Client: The target is a putative nucleic acid-binding protein from Prosthecobacter: MTVVVDINVLLDVFQRREPYYAASAAVLNQIMNGRMVGICPAHGLTTLFYLARRHGTQVDAEAVIDRVLEYFEVVSLDKSEWERARSLPMDDFEDAAIAVTAEKSGALFIVTRNEGDFVSSPVPAVSPASFLSRMS

The starting antibody Fv, numbered sequentially along each chain, is: VH: QVQLVQSGAEVKKPGASVKVSCKASGYTDDVPRIHWVRQAPGQRLEWMGWININSGKIKYSQKFQGRVTITRDTSASTAYMELSSLRSEDTAVYYCAGGEPDLTKPLGLSYWGQGTLVTVSS VL: DIQMTQSPSTLSASVGDRVTITCRASQSVSTYLAWYQQKPGKAPKLLIYDASSLQSGVPSRFSGSGSGTEFTLTISSLQPDDFATYYCQQQRGYPYTFGQGTKVEIK

Computed backbone of the complex, before any changes:
């Protein structure tokens, strides 16, 4: 099984963001234990570093990136795939790029706390809690 | 409680192969990566590679790539390390080791097997 | 490969002494450093992970510090059980290399 994990779900775990930590950590543990394949969109790595650095130290942000690179597949888009992202009926361009990344990767879901932002996505979005319910 | 239990000591001749097993128990859900580490008499510890028992993903130390084969039996929660074309320099204690089964407790080998002495002599 | 160099190679100390062991990496390993204790005929035992975090069940007299290329393991008051060989290991880059060890002996 392959999923795309949104940046805020990663931050929930690495910054221990309550009340979201437990569900987000359970999803990430399945990826780190090899039970499923986790995808991080390549364009999300710089945003992840920025957000981790904003609320931590340089060392903290570097550690988050290193953990993601160790356990996740990182997927980039070529020009035609970026053009497809611009053609999707989605308001947020970054979310459209996540959706194309998920589509390209054959991902079953996009795991995110912001499901509503993905209502027009070709790949369905689910919260960490909803994802865990489907897997039980 | 987590336990890693290894197969018994082996005596081999140069040019032979050896296969050491490592059975994991006491992990609640999934077994994390199982690492293989060896120690020749009086020498430092030497990392050989790891396997993820669930996915079968492997990382080898380049020094051993081509001579070491790490495998698993997921249903038995067991990892195997096979070293081929044995030389006297391969005489060592071979350990398996694993980390905590928690993503947020990242590095360090918390659990170790008892070690398997492999002696290579003519 | 990232080379890990420990100093001293051997250390003689008495019960109650403060013991300091250093580990130097040939390039930055950030905080991805672990310390192990090993007694003859036994598997290594994890003491410290992430450079400074104490493993569960390890006495509080053990502490670790450092980041980047320089790391220290400290035993605040040496006990009879602490006479052993100590190894650092980096997990920043493959292969995950160990230091050559520091043997702590009774004076």
């Amino acid at each position: 099984m392959t999923v795309v994990v949104d940046i805020n779900v990663l931050l929930d775990v690495f910054q221990r963001r309550e009340p979201y930590y437990a569900a987000s950590a359970a999803v990430l543990n399945q990826i780190m234990n090899g039970r499923m394949v986790g995808i991080c969109p390549a364009h999300g790595l710089t945003t992840l570093f920025y957000l981790a650095r904003r609320h931590g130290t340089q060392v903290d942000a570097e550690a988050v990136i290193d953990r993601v690179l160790e356990y996740f597949e990182v997927v980039s888009l070529d020009k035609s795939e970026w053009e497809r992202a611009r053609s999707l009926p989605m308001d947020d361009f970054e979310d459209a790029a996540i959706a194309v990344t998920a589509e390209k990767s054959g991902a079953l879901f996009i795991v995110t706390r912001n499901e509503g932002d993905f209502v027009s996505s070709p790949v369905p979005a689910v919260s960490p809690a909803s994802f865990l319910s489907r897997m039980s | 409680q987590v336990q890693l239990v290894q197969s018994g000591a082996e005596v081999k001749k140069p040019g032979a192969s050896v296969k050491v097993s490592c059975k994991a128990s006491g992990y609640t859900d999934d077994v994390p990566r199982i690492h293989w580490v060896r120690q020749a008499p009086g020498q430092r510890l030497e990392w050989m590679g790891w396997i993820n028992i669930n996915s079968g993903k492997i990382k080898y130390s380049q020094k051993f790539q081509g001579r070491v084969t790490i495998t698993r039996d997921t249903s038995a929660s067991t990892a195997y390390m096979e070293l081929s074309s044995l030389r006297s320099e391969d005489t060592a204690v071979y350990y398996c080791a694993g980390g905590e089964p928690d993503l947020t407790k990242p590095l360090g080998l918390s659990y170790w097997g008892q070690g398997t002495l492999v002696t290579v002599s003519s | 490969d990232i080379q890990m160099t420990q100093s001293p190679s051997t250390l003689s100390a008495s019960v109650g002494d403060r013991v300091t062991i250093t580990c130097r990496a040939s390039q930055s390993v950030s905080t991805y450093l672990a310390w192990y204790q090993q007694k003859p005929g036994k598997a290594p035992k994890l003491l410290i992970y992430d450079a400074s975090s104490l493993q569960s069940g390890v006495p509080s007299r053990f502490s670790g510090s450092g980041s980047g290329t320089e790391f220290t393991l400290t035993i605040s008051s040496l006990q009879p059980d602490d006479f052993a060989t100590y190894y650092c290991q980096q997990q920043r880059g493959y292969p995950y290399t160990f230091g050559q060890g520091t043997k702590v002996e009774i004076k």

Consultant: All structures and binding outcomes here are computed predictions, not measurements.

Client: Heavy-chain D30, in CDR-H1, touches target N33 and salt-bridges to R35. Heavy-chain L103, in CDR-H3, rests against target L28 and M32. If I introduce D30I+L103F, does binding go down?

Consultant: No, predicted binding rises sharply, making this the best design so far. F103 keeps leucine's contacts, including backbone hydrogen bonds to target N29 and R67, and reaches F14, Y71 and F72. I30 loses the salt bridge but lies against target Q30, N33 and R35. The ring probably fills an aromatic pocket better, though either mutation could contribute.

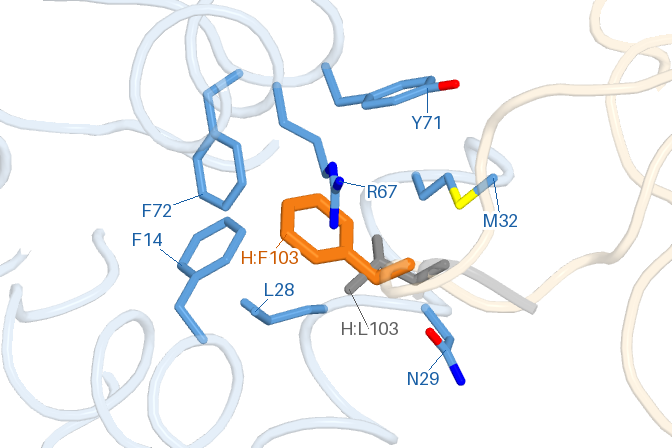
Heavy-chain L103F, old side chain gray and new orange, with target residues including F14, Y71 and F72 in blue. Dashes in these pictures mark polar contacts in a single prediction; only those that persist from model to model count as bonds in the text.

Client: Heavy-chain N52, in CDR-H2, hydrogen-bonds to target N33's backbone, while F103 occupies that pocket. Summarise the binding consequence of heavy-chain N52V+F103K.

Consultant: Greatly reduced predicted binding, with no reliable pose. Burying lysine's charge is probably costly, and valine cannot make asparagine's hydrogen bond.

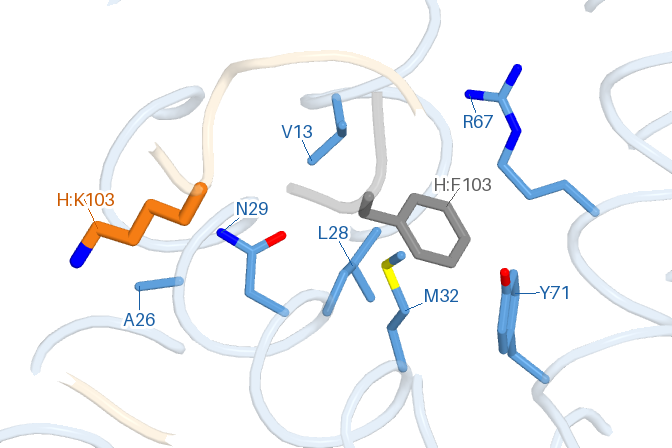
Heavy-chain F103K laid onto the earlier pose, near target L28, M32 and Y71.

Client: Light-chain Y96, in CDR-L3, grazes target E70. Would light-chain Y96F with the pocket mutation heavy-chain F103Q hurt the binder's grip?

Consultant: Yes, it is expected to weaken binding greatly. The pose shifts, Q103 sits by target Q30, N33 and R35, and light-chain F96 makes no lasting contact. Glutamine seems too polar for the pocket, although its effect is not isolated.

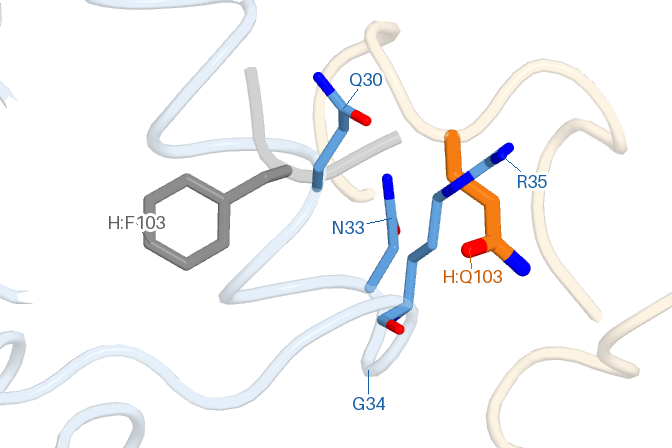
Heavy-chain F103Q, the old binder laid onto the new pose, near target Q30, N33 and R35.

Client: Suppose heavy-chain I30P + light-chain Y96L were present, changing the residues beside target Q30, N33 and R35, and beside E70, respectively. Would this become a poorer binder?

Consultant: No, it is predicted to be about as good, and is not carried forward. P30 still touches target Q30 and N33, while L96 has no stable contact. Both positions appear tolerant.

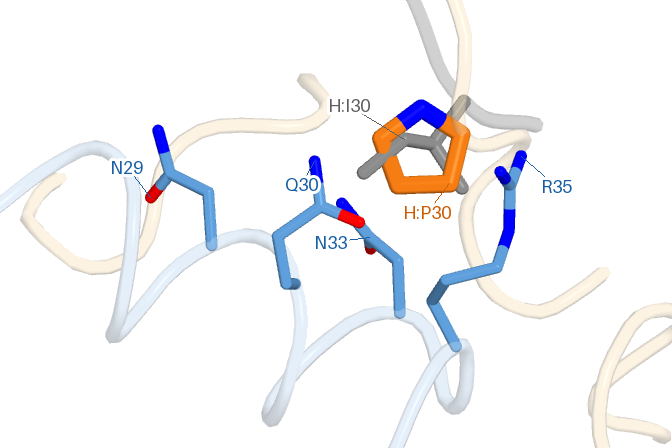
Heavy-chain I30P beside target Q30, N33 and R35.

Client: Heavy-chain V31, in CDR-H1, brushes target N33. Light-chain Y32, in CDR-L1, hydrogen-bonds to target D66. If I introduce V31P+Y32L, does binding go down?

Consultant: Yes, predicted binding drops. P31 makes no lasting contact, and L32 only skims target D66 and R67. Losing tyrosine's hydrogen bond is a plausible cause, though proline may contribute.

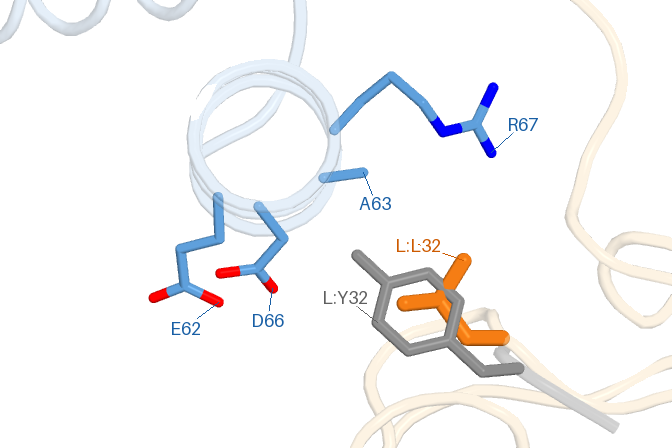
Light-chain Y32L near target D66 and R67.

Client: Summarise the consequence of light-chain Y32D alone, replacing that same partner of target D66.

Consultant: Reduced predicted binding. D32 has no settled contact. Like leucine, it gives up tyrosine's reach and hydroxyl, and it may also repel target D66.

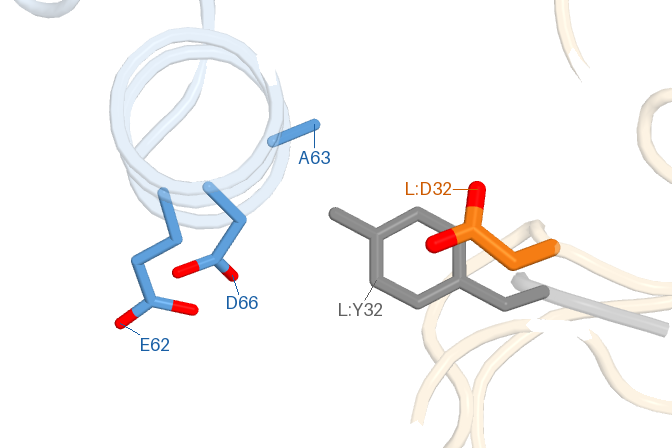
Light-chain Y32D near target E62, A63 and D66.

Client: Heavy-chain R33, in CDR-H1, salt-bridges to target E70 and leans on Y71. Would R33M hurt the grip?

Consultant: No, it improves the modelled grip and becomes the best design so far. M33 keeps only the Y71 contact. Heavy-chain N52 and K57 gain hydrogen bonds to the backbones of target M32 and E70, while heavy-chain F103 loses its bond to target N29 and some packing. Methionine may let the loops settle more favorably, outweighing the salt bridge.

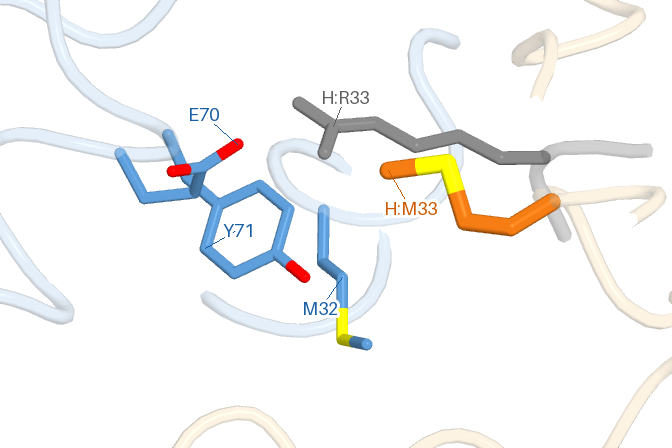
Heavy-chain R33M with target M32, E70 and Y71.

Client: Heavy-chain N54, in CDR-H2, bonds to target N33's backbone. Heavy-chain F103 now nestles among target L10, F14, L28, V68, Y71 and F72. Suppose N54A+F103V were present. Would this be a poorer binder?

Consultant: Yes, a far poorer one in the predictions. The pose shifts, A54 touches only target G34, and V103 meets V13, A25, L28, N29 and M32 but none of the aromatics. Valine is probably too short, and the lost N54 bond may add to the cost.

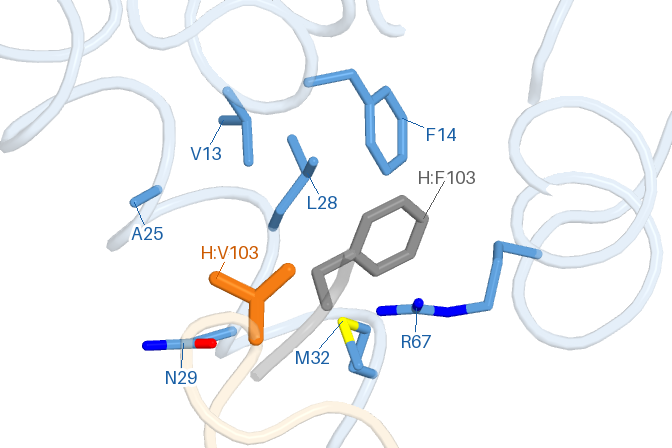
Heavy-chain F103V near target V13, A25, L28 and M32.

Client: Heavy-chain G99, in CDR-H3, has no regular target contact. If I introduce G99M, does binding go down?

Consultant: Yes, computed binding drops. M99 does not engage the target either, and the contact changes elsewhere offer no clear explanation. The loop may need glycine's small size or flexibility.

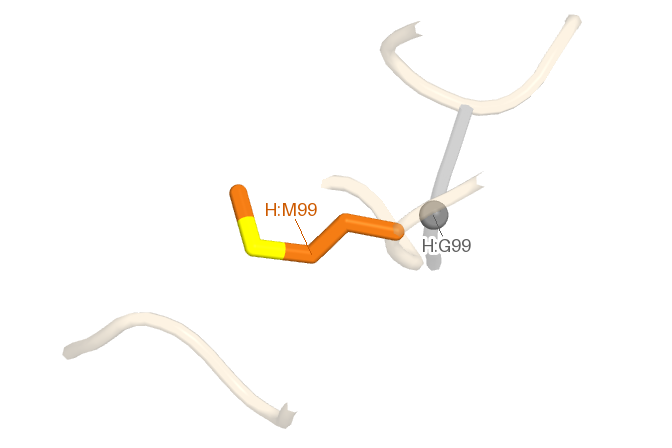
Heavy-chain G99M, with no target residue close enough to draw.

Client: Heavy-chain D102, in the same loop, bonds through its backbone to target R67. What is the binding consequence of D102H?

Consultant: Greatly reduced predicted binding. H102 keeps that bond, so the contacts do not explain the loss. Aspartate may support the loop's shape or charge balance.

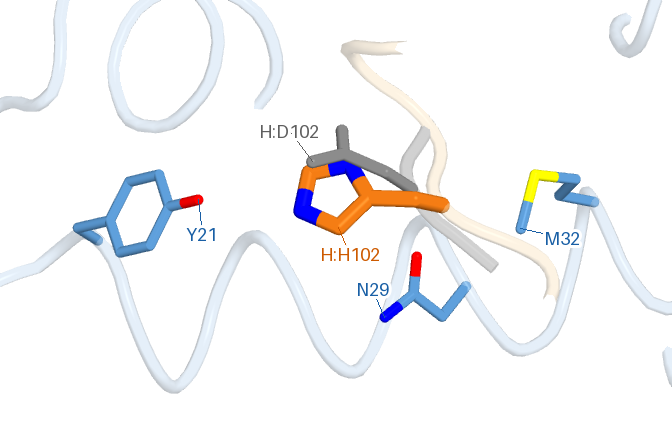
Heavy-chain D102H with target Y21, N29 and M32.

Client: Heavy-chain T104, in CDR-H3, rests on target V13 and F14. Light-chain Y32 now just grazes target A63 and R67. Would T104L+Y32V hurt the grip?

Consultant: Yes, it is predicted to weaken binding severely, and no trustworthy pose emerges. Leucine may crowd the pocket's edge, and replacing Y32 is unfavorable in earlier variants too, but the effects cannot be separated.

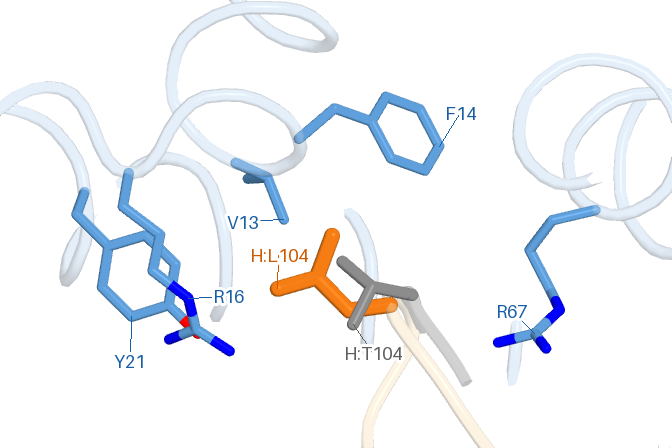
Heavy-chain T104L near target V13, F14 and R16.

Client: Heavy-chain N52 now bonds to target M32's backbone, and heavy-chain F103 fills the pocket. Suppose N52D+F103L were present. Would the binder be poorer?

Consultant: Yes, far poorer by prediction, without a dependable pose. Leucine gives up the ring, yet the starting design docks with it. That suggests aspartate also matters, perhaps because its side chain cannot donate a hydrogen bond to a backbone carbonyl.

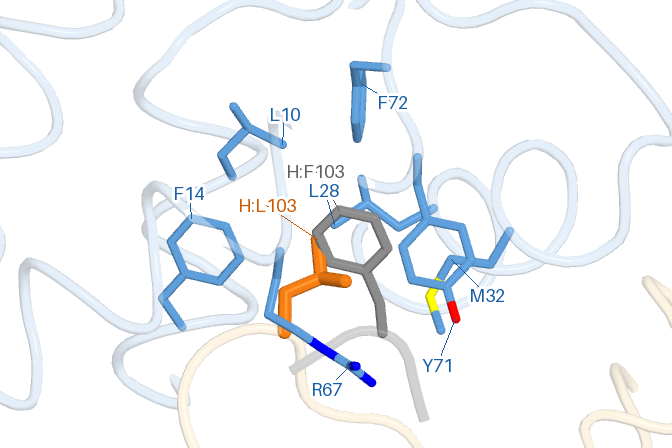
Heavy-chain F103L among target L10, F14, L28, Y71 and F72.

Client: Heavy-chain P106, in CDR-H3, lightly touches target R67. If I introduce P106S, does binding go down?

Consultant: Yes, modelled binding drops. S106 makes the same faint contact, so direct contacts give no explanation. Proline's rigidity may help hold the loop in shape.

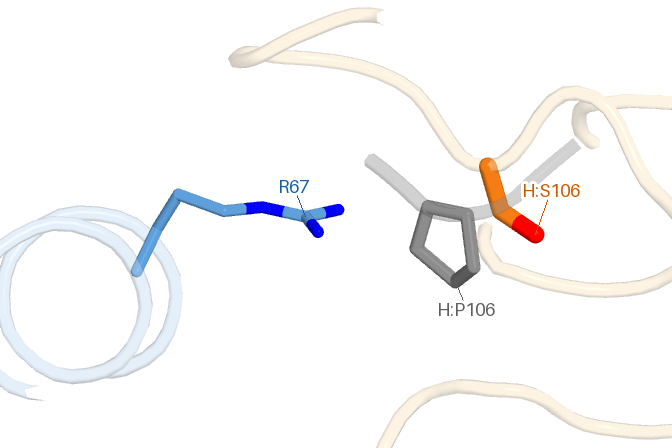
Heavy-chain P106S beside target R67.

Client: In CDR-H2, heavy-chain W50 skims target E70, and heavy-chain S55 skims target G34. Summarise the consequence of W50Q+S55N.

Consultant: Enhanced predicted binding, so this is now the best design so far. N55 settles against target G34, while Q50 makes no stable contact. The gain could reflect that closer fit, the removal of a bulky tryptophan, or both.

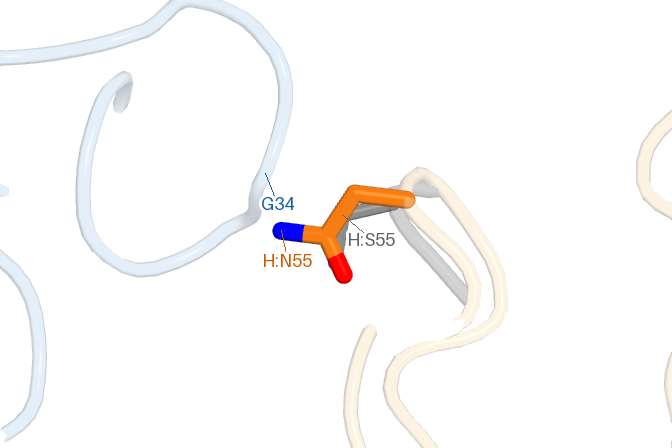
Heavy-chain S55N beside target G34.

Client: Light-chain R92, in CDR-L3, salt-bridges to target D66. Would R92N hurt the grip?

Consultant: Yes, it is expected to weaken binding. N92 has no lasting contact, probably because it lacks the length and positive charge to pair with target D66.

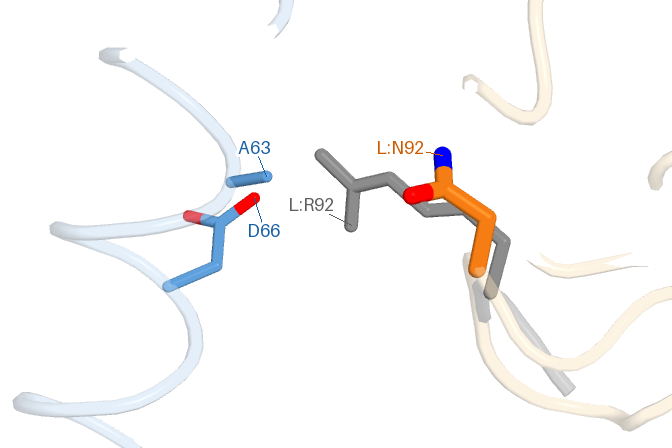
Light-chain R92N near target A63 and D66.

Client: Heavy-chain N54 bonds to target N33's backbone and touches G34 and R35. Heavy-chain T104 meets target V13 and F14. Suppose N54Y+T104L were present. Would this be a poorer binder?

Consultant: Yes, a poorer one in the predictions. Y54 trades the backbone bond for one to target R35, and L104 keeps target F14 but loses V13. Either loss could be responsible.

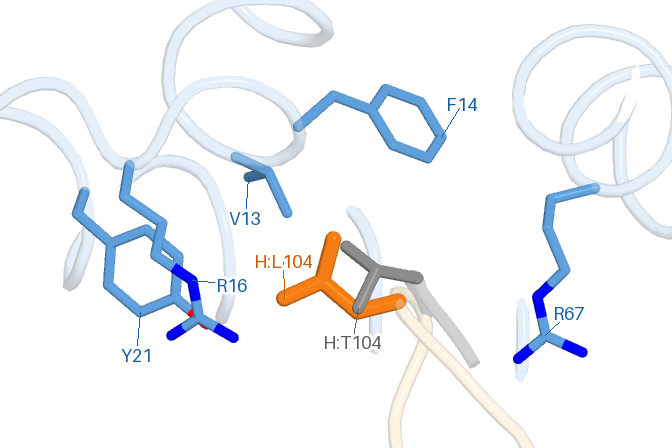
Heavy-chain T104L with target V13, F14 and Y21.

Client: Which design is best overall?

Consultant: The one carrying heavy-chain D30I+R33M+W50Q+S55N+L103F, predicted to bind far better than the start, with a confidently modelled interface: VH: QVQLVQSGAEVKKPGASVKVSCKASGYTDIVPMIHWVRQAPGQRLEWMGQININNGKIKYSQKFQGRVTITRDTSASTAYMELSSLRSEDTAVYYCAGGEPDFTKPLGLSYWGQGTLVTVSS VL: DIQMTQSPSTLSASVGDRVTITCRASQSVSTYLAWYQQKPGKAPKLLIYDASSLQSGVPSRFSGSGSGTEFTLTISSLQPDDFATYYCQQQRGYPYTFGQGTKVEIK

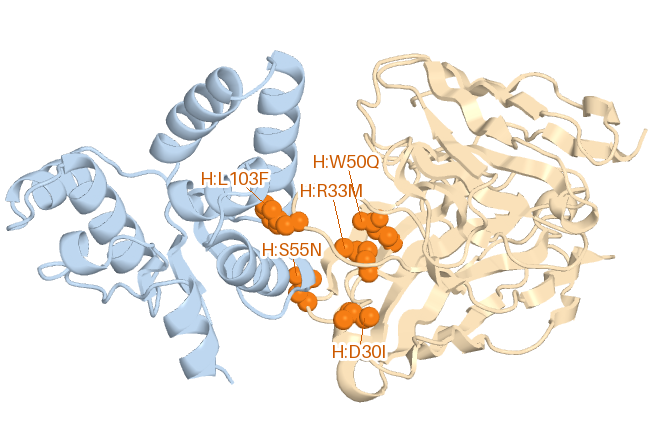
The final complex, target pale blue and binder pale orange, with side chains that differ from the start as orange spheres.

Client: What does this target want from a binder?

Consultant: The predictions favor phenylalanine at heavy-chain 103, in the hydrophobic pocket of target L10, F14, L28, V68, Y71 and F72. Variants with smaller, polar or charged residues there fare far worse, though each carries a second mutation. Around it, they favor keeping heavy-chain G99, D102, P106 and probably T104.

On one flank, they favor asparagines at heavy-chain 52, 54 and 55, bonding to the backbone of target M32 and N33 and lying against G34. On the other, they favor light-chain R92 pairing with target D66, and light-chain Y32 beside target A63. Light-chain Y94 bonds to target E70 and heavy-chain D29 pairs with target R35, but neither is varied.

Not every salt bridge helps, since methionine is preferred to arginine at heavy-chain 33. The predictions argue against removing the pocket's ring, dropping the light-chain arginine, putting an acid near target D66, or assuming that CDR-H3 residues with little contact are free to change.